# Side-chain replacements in a minibinder for a CENP-V/GFA domain protein

The target was a CENP-V/GFA domain-containing protein from Amanita thiersii Skay4041, or possibly one domain of it: MPYEGTCLCKESKITIDGDAKPKFSTSCHCNDCRKCTGAPFSCVVGVPLNSIKVEGNVGTFEAKAASGNTVRRWFCKGCGSQLYLAATSEGADAYVHIGNIDAFANIPVRAEVFTKDRLHFVQPIPNAVQFELGA

The starting design was an 87-residue minibinder: GKKLIKLIEENGKNPEDALKIVKKAAKKGEFDKESAKIAIKGLKTVIEHPEKADEVIKAARELQAKAKDKKLANKFAFVMVKNLPVQ

Predicted complex (target, then binder):
Amino acid sequence: MPYEGTCLCKESKITIDGDAKPKFSTSCHCNDCRKCTGAPFSCVVGVPLNSIKVEGNVGTFEAKAASGNTVRRWFCKGCGSQLYLAATSEGADAYVHIGNIDAFANIPVRAEVFTKDRLHFVQPIPNAVQFELGA
Amino acid sequence: GKKLIKLIEENGKNPEDALKIVKKAAKKGEFDKESAKIAIKGLKTVIEHPEKADEVIKAARELQAKAKDKKLANKFAFVMVKNLPVQ
């Protein structure tokens, strides 16, 4: 059974192959994630890039991350909802924003990254491994 | 140091290969033996008892806290966590 979700306005749909076997959620505190979401951090689930299909009013944006890698982000052009992101390098995993897929709501957060940038009012997740930079 | 980080990044993505790397590094003195014990326990738990996610996470956090080489600890801790099943 595939995992399915929609953006806020429902013009864009994201589908993830049921065999993708999402493992855990990661909270990312980096500046790019804060700017993209408008929130103190993002929460994403890693899946193979080739397991993702998007349909509808979808746009992309590319920027160079602090790592030097170019990162592409997919979003709904109608409402701005962030859908997923991936480095453009060959073989990269993709990271899906959990807010668009109800099935991902309870996947445990097991890692937090770029915790050096965590905002002062956000508490570490107790049972997650903490990484000051990328993992 | 930096050669071992690169080796883990390129060849230690699964817990079986990471286990081989940490054992070899401990024998060579490239990773302290107490930290290696913690890493071995966590990696073996992922391999043999993947349902025991809390024990694996505890080992990963203990490794981060006690290891002298924090970069190496982070690499092994991430291999443990990324290889746990969701459900």

The binder's fourth and fifth helices and its tail lay against a site combining hydrophobic side chains (target Phe24, Val129 and Phe131) with charged ones (target Lys23 and Arg110). All structures and outcomes here were computed, with no experimental measurements. Each mutant was compared with the incumbent, the best design so far, and its replacements were kept only if it took over.

## Lysine 82 to tyrosine, valine 86 to aspartate

Binder Lys82 grazed target Lys23 and Phe24, while Val86 rested on target Pro22 and Lys23. The mutant was about level by the score, so the incumbent stayed. Tyr82 leaned on Lys23 and Asp86 made only glancing contact, perhaps offsetting changes.

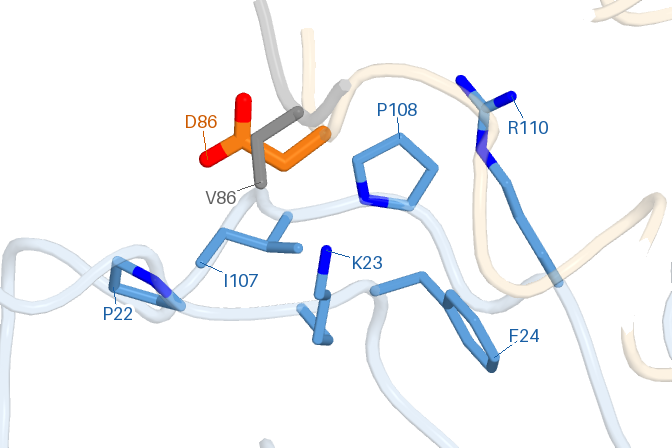
Valine 86 to aspartate near target Pro22, Lys23 and Pro108, with the old side chain gray, the new orange and target residues blue. Throughout, dashed lines are the polar contacts of just the one model drawn; a bond that most other predictions lack is treated as absent in the text.

## Phenylalanine 78 to tyrosine, valine 81 to glutamate

Binder Phe78 touched target Phe24, Phe131 and Ala135, and Val81 touched target Phe24, Arg110 and Val129. The calculation strongly disfavored this mutant and could not place it reliably. Adding a hydroxyl and a charge probably suited this greasy patch poorly, since burying polar groups costs them their water.

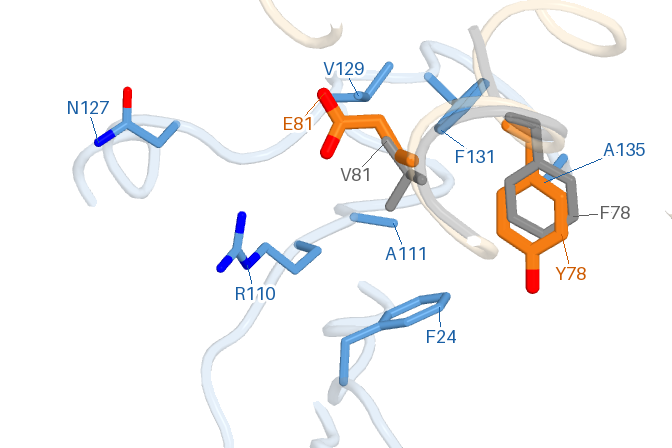
Phenylalanine 78 to tyrosine and valine 81 to glutamate among target Phe24, Arg110, Val129 and Phe131.

## Lysine 75 to tyrosine, leucine 84 to glutamate

Binder Lys75 brushed target Ala135, and Leu84 lay against target Arg110. The pair was predicted to weaken binding, and the docking became uncertain. Glutamate can pair with arginine, but leucine's nonpolar contact may have been worth more.

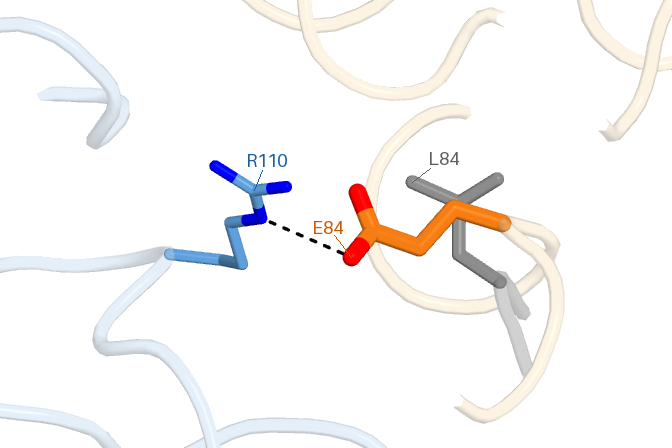
Leucine 84 to glutamate beside target Arg110.

## Glutamine 64 to tyrosine, leucine 84 to lysine

Binder Gln64 hydrogen-bonded to the backbone of target Gln130, while Leu84 met target Arg110. This mutant was far inferior by the score, with no dependable placement. Losing the amide's hydrogen bond, or putting a positive charge beside arginine, could each have contributed.

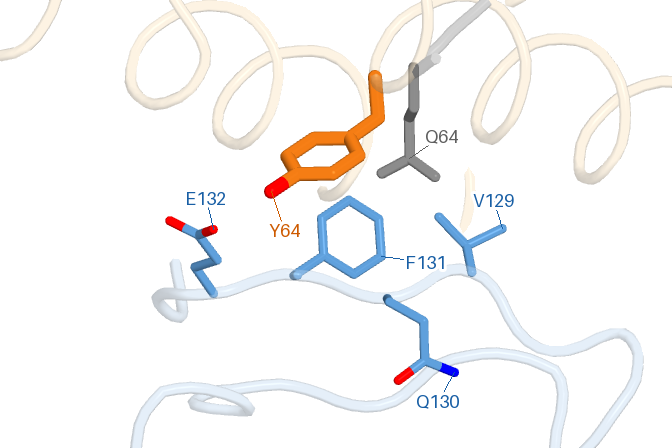
Glutamine 64 to tyrosine beside target Val129, Gln130 and Phe131.

## Proline 85 to aspartate, valine 86 to tyrosine

The backbone of binder Pro85 hydrogen-bonded to target Arg110, and Val86 contacted target Pro22 and Lys23. The calculation had no real preference, leaving the incumbent in place. Asp85 lacked lasting contact, but Tyr86 reached target Lys23, Ile107 and Pro108 and bonded to the backbone of Asn106, possibly compensating.

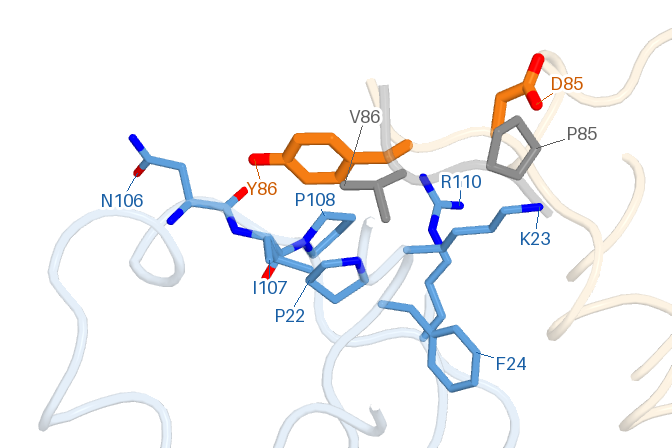
Proline 85 to aspartate and valine 86 to tyrosine near target Lys23, Asn106 and Arg110.

## Arginine 61 to isoleucine, valine 81 to tryptophan

Binder Arg61 hydrogen-bonded to the backbone of target Pro126 and touched Val129; binder Val81 sat against target Phe24, Arg110 and Val129. The calculation favored this mutant, which became the incumbent.

Ile61 covered target Asn127, Ala128 and Val129, and Trp81 met target Arg110 and Ala111. Binder Asp54 and Lys82 gained salt bridges to target Arg110 and Asp93 respectively, while binder Leu84 and Pro85 let go of Arg110. Isoleucine plausibly suited the nonpolar surface around Val129, though this comparison could not divide the credit.

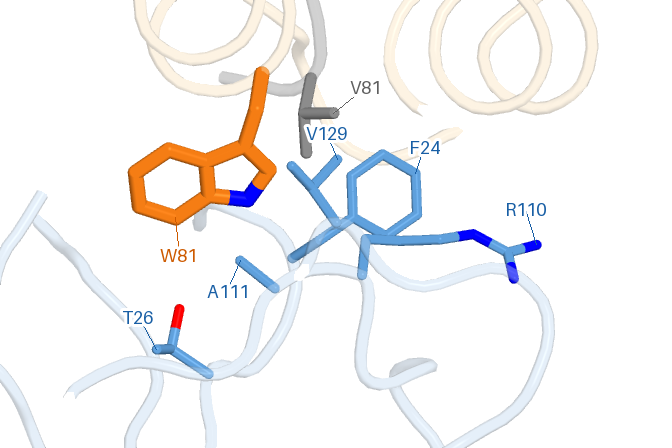
Valine 81 to tryptophan among target Phe24, Arg110 and Ala111.

## Glutamine 64 to histidine, alanine 77 to leucine

Binder Gln64 bonded to the backbone of target Gln130, and Ala77 just reached target Val129 and Phe131. These replacements were predicted to weaken binding greatly. His64 kept the hydrogen bond and Leu77 contacted Phe131, so the local contacts offered little explanation. Leucine may have crowded a tight space.

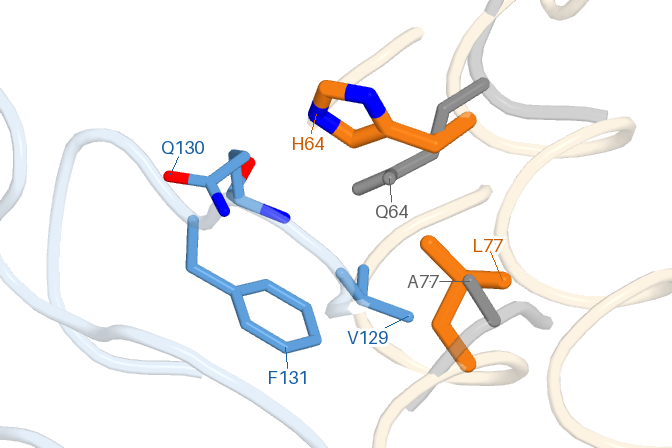
Glutamine 64 to histidine and alanine 77 to leucine against target Val129, Gln130 and Phe131.

## Glutamate 51 to aspartate, alanine 77 to leucine

Binder Glu51 had no persistent partner, and Ala77 skimmed target Val129 and Phe131. By the score, the mutant was far inferior. Leu77 again met Phe131, while binder Phe78 lost that contact. Two setbacks sharing leucine suggested that position 77 had little spare room, although neither tested it alone.

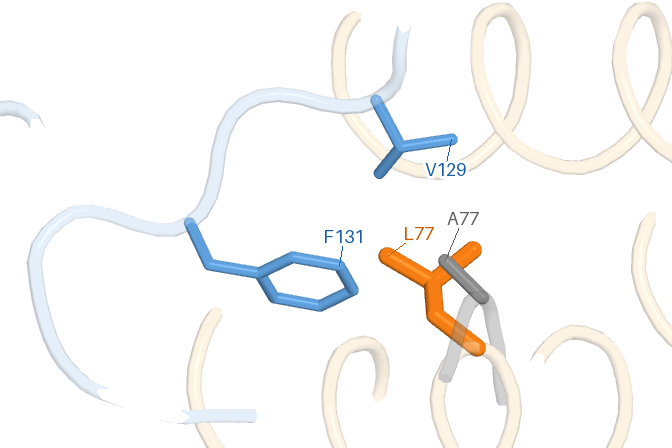
Alanine 77 to leucine beside target Val129 and Phe131.

## Isoleucine 57 to glutamate, valine 86 to threonine

Binder Ile57 nestled against target Arg110, Asn127 and Val129, and Val86 against target Lys23 and Phe24. The mutant was heavily disfavored by the calculation, and its position was unresolved. Both replacements added polarity, and glutamate may have disrupted packing on Val129.

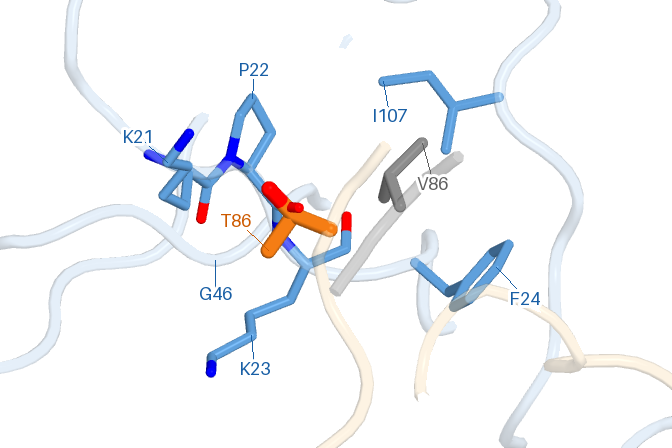
Valine 86 to threonine near target Lys23 and Phe24, with the mutant overlaid on the incumbent's pose.

## Lysine 82 to aspartate, proline 85 to phenylalanine

Binder Lys82 formed a salt bridge with target Asp93, while Pro85 grazed target Phe24. This mutant was inferior by the score. The binder shifted, Asp82 lost contact, and Phe85 spread over a patch including target Phe24, Val45 and Tyr95. That broad contact apparently did not repay the charge reversal and rearrangement.

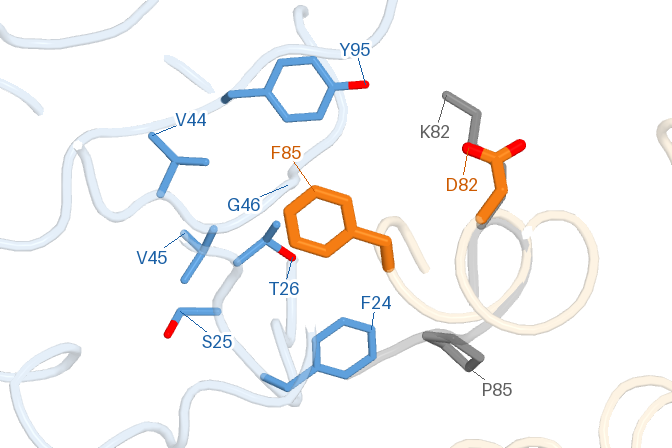
Proline 85 to phenylalanine and lysine 82 to aspartate near target Phe24, Val45 and Tyr95, with the old binder overlaid on the new pose.

## Aspartate 54 to lysine, lysine 82 to glutamate

Binder Asp54 paired with target Arg110, and Lys82 with target Asp93. Reversing both charges was predicted to weaken binding sharply. No trustworthy arrangement emerged, probably because both attractions had become repulsions.

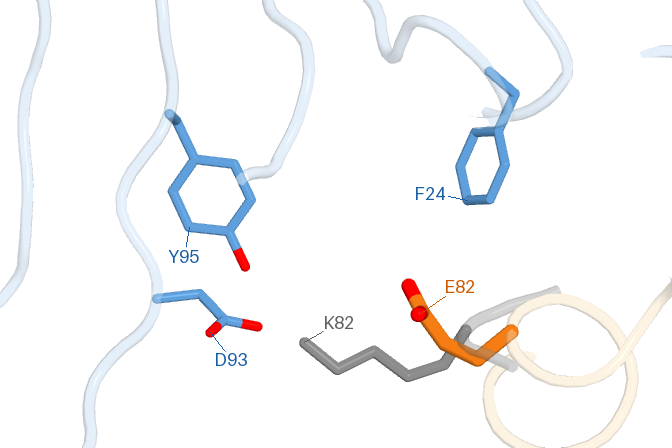
Lysine 82 to glutamate near target Phe24, Asp93 and Tyr95.

## Aspartate 54 to glutamine, tryptophan 81 to threonine

Binder Asp54 bridged to target Arg110, and Trp81 lay on target Arg110 and Ala111. The calculation strongly disfavored the mutant and left its placement doubtful. The lost charge, or a hydroxyl facing a largely nonpolar surface, might have been responsible.

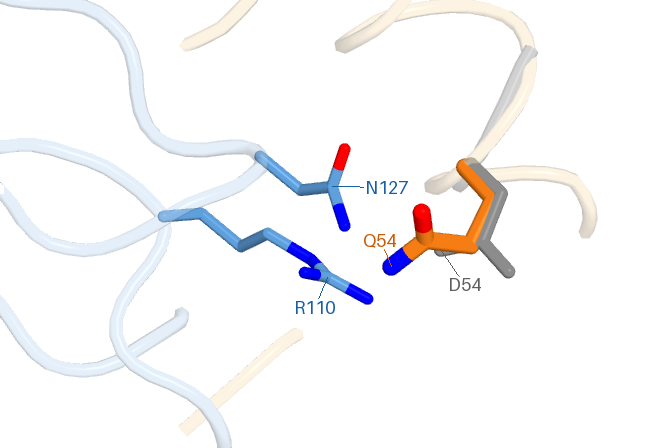
Aspartate 54 to glutamine near target Arg110 and Asn127, with the mutant overlaid on the incumbent's pose.

## Aspartate 54 to asparagine, glutamine 87 to asparagine

Binder Asp54 paired with target Arg110, while Gln87 lightly touched target Phe24. The result was far inferior by the score. The binder moved: Asn54 now met target Gly46, Asp93 and Tyr95, Asn87 reached target Ser67 and Phe114, and binder Phe78 left target Phe131. The aspartate's charge may have helped orient this incumbent.

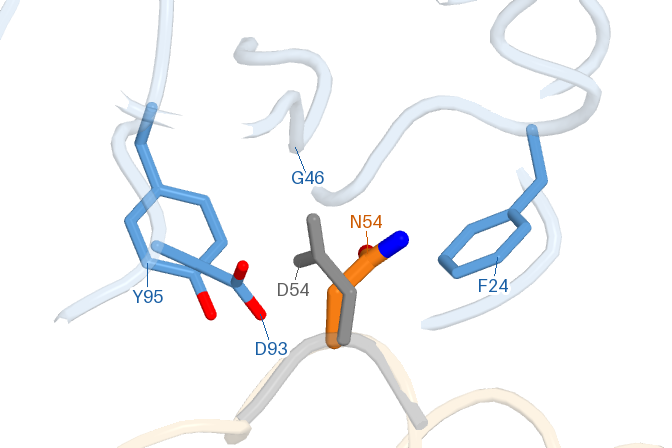
Aspartate 54 to asparagine near target Gly46, Asp93 and Tyr95, with the old binder overlaid on the new pose.

## Isoleucine 57 to leucine, lysine 82 to methionine

Binder Ile57 contacted target Arg110, Asn127 and Val129, and Lys82 paired with target Asp93. The calculation disfavored this mutant. Leu57 retained only Arg110, and Met82 traded the salt bridge for contact with target Phe24. Either the altered branching or the missing charge could have mattered.

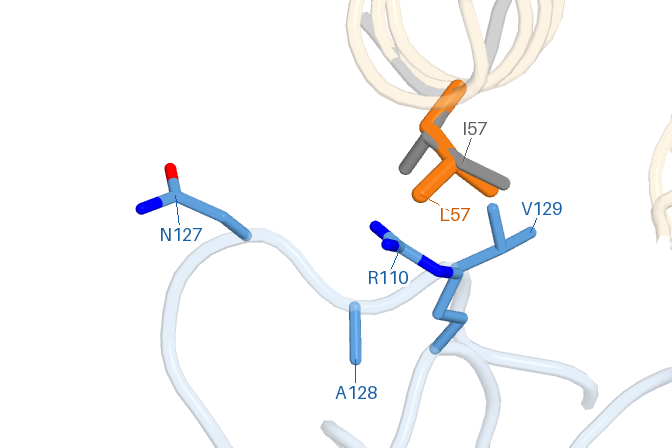
Isoleucine 57 to leucine beside target Arg110, Asn127 and Val129.

## Serine 35 to alanine, tryptophan 81 to valine

Binder Ser35, in the third helix, made no lasting target contact; Trp81 rested on target Arg110 and Ala111. The pair was predicted to strengthen binding greatly, and this mutant became the incumbent.

The restored Val81 fitted against target Phe24, Ala111 and Phe131. Binder Phe78 and Lys82 settled onto Phe24, and binder Leu84 formed a backbone-to-backbone hydrogen bond with it, although the Asp54 salt bridge disappeared. The smaller valine probably let the helix and tail seat more closely. Alanine may also have stabilized its own helix; the two effects were not separated.

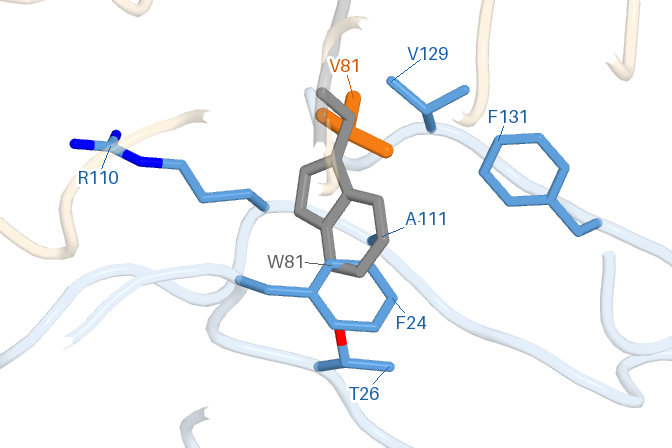
Tryptophan 81 to valine among target Phe24, Ala111 and Phe131.

## Asparagine 74 to tyrosine, valine 86 to leucine

Binder Asn74 brushed target Phe131. Val86 shared a backbone hydrogen bond with target Pro22 and touched that residue, Lys23, Val45 and Ile107. The mutant was inferior by the score. Tyr74 bonded to the backbones of target Leu133 and Gly134, and Leu86 kept the Pro22 bond, but binder Val81 lost target Ala111 and Phe131. Bulk at the edges may have loosened the center.

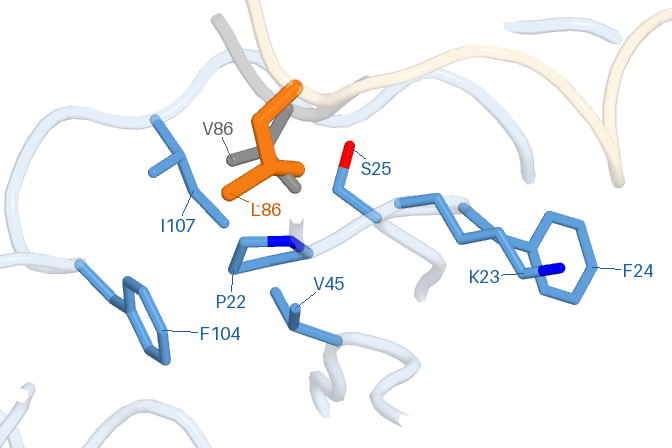
Valine 86 to leucine among target Pro22, Lys23, Val45 and Phe104.

## Lysine 82 to asparagine, valine 86 to alanine

Binder Lys82 lay on target Phe24, and Val86 sat among target Pro22, Lys23, Val45 and Ile107. These replacements were predicted to weaken binding. Asn82 kept Phe24 and added a hydrogen bond to Lys23, but Ala86 only skimmed Pro22 and Lys23, and contacts with target Val129 and Phe131 thinned. Alanine was perhaps too small to anchor the tail in this arrangement.

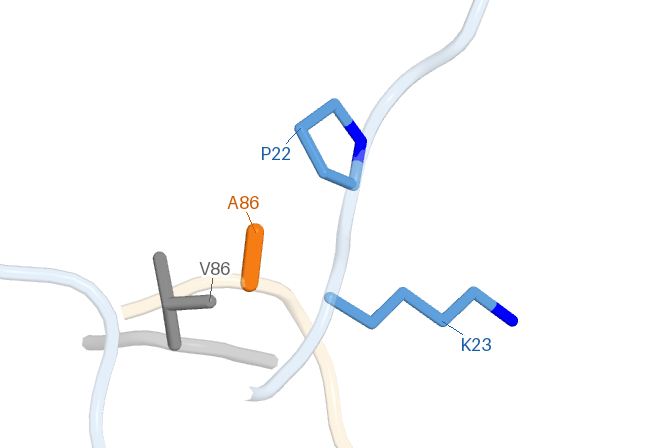
Valine 86 to alanine beside target Pro22 and Lys23, with the old binder overlaid on the new pose.

## The final design and the target's preferences

The best design overall carried serine 35 to alanine and arginine 61 to isoleucine: GKKLIKLIEENGKNPEDALKIVKKAAKKGEFDKEAAKIAIKGLKTVIEHPEKADEVIKAAIELQAKAKDKKLANKFAFVMVKNLPVQ

It was far superior to the start by the score, with a confidently predicted interface. Neither replacement was tested alone.

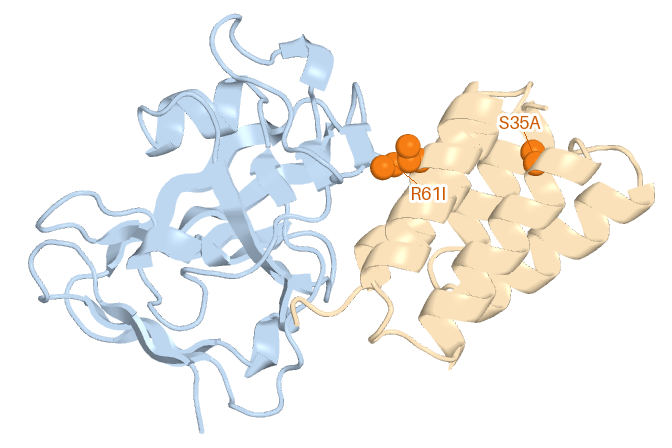
The final complex, with the target pale blue, the binder pale orange and side chains differing from the start as orange spheres.

The predictions favored a close-fitting hydrophobic face. Binder Ile57, Ala60 and Ile61 covered target Val129, while a small Ala77, an aromatic Phe78 and a compact Val81 together covered target Phe131 and Phe24. Hydrogen bonds to the target's backbone framed this face, from binder Gln64 to Gln130, Leu84 to Phe24 and Val86 to Pro22. Leucine at 84 also supplied nonpolar contact with target Arg110. Position 86 seemed tolerant at first, but later comparisons favored designs with valine. They also favored keeping binder Asp54 and Lys82, although their salt bridges were absent from the final interface.

With the caution that replacements always came in pairs, the calculation argued against polar side chains at binder positions 57 and 81, extra bulk at 77 and 81, charge at 84, and charge reversals at 54 and 82. Added contacts at the rim were not favored when central packing was lost with them.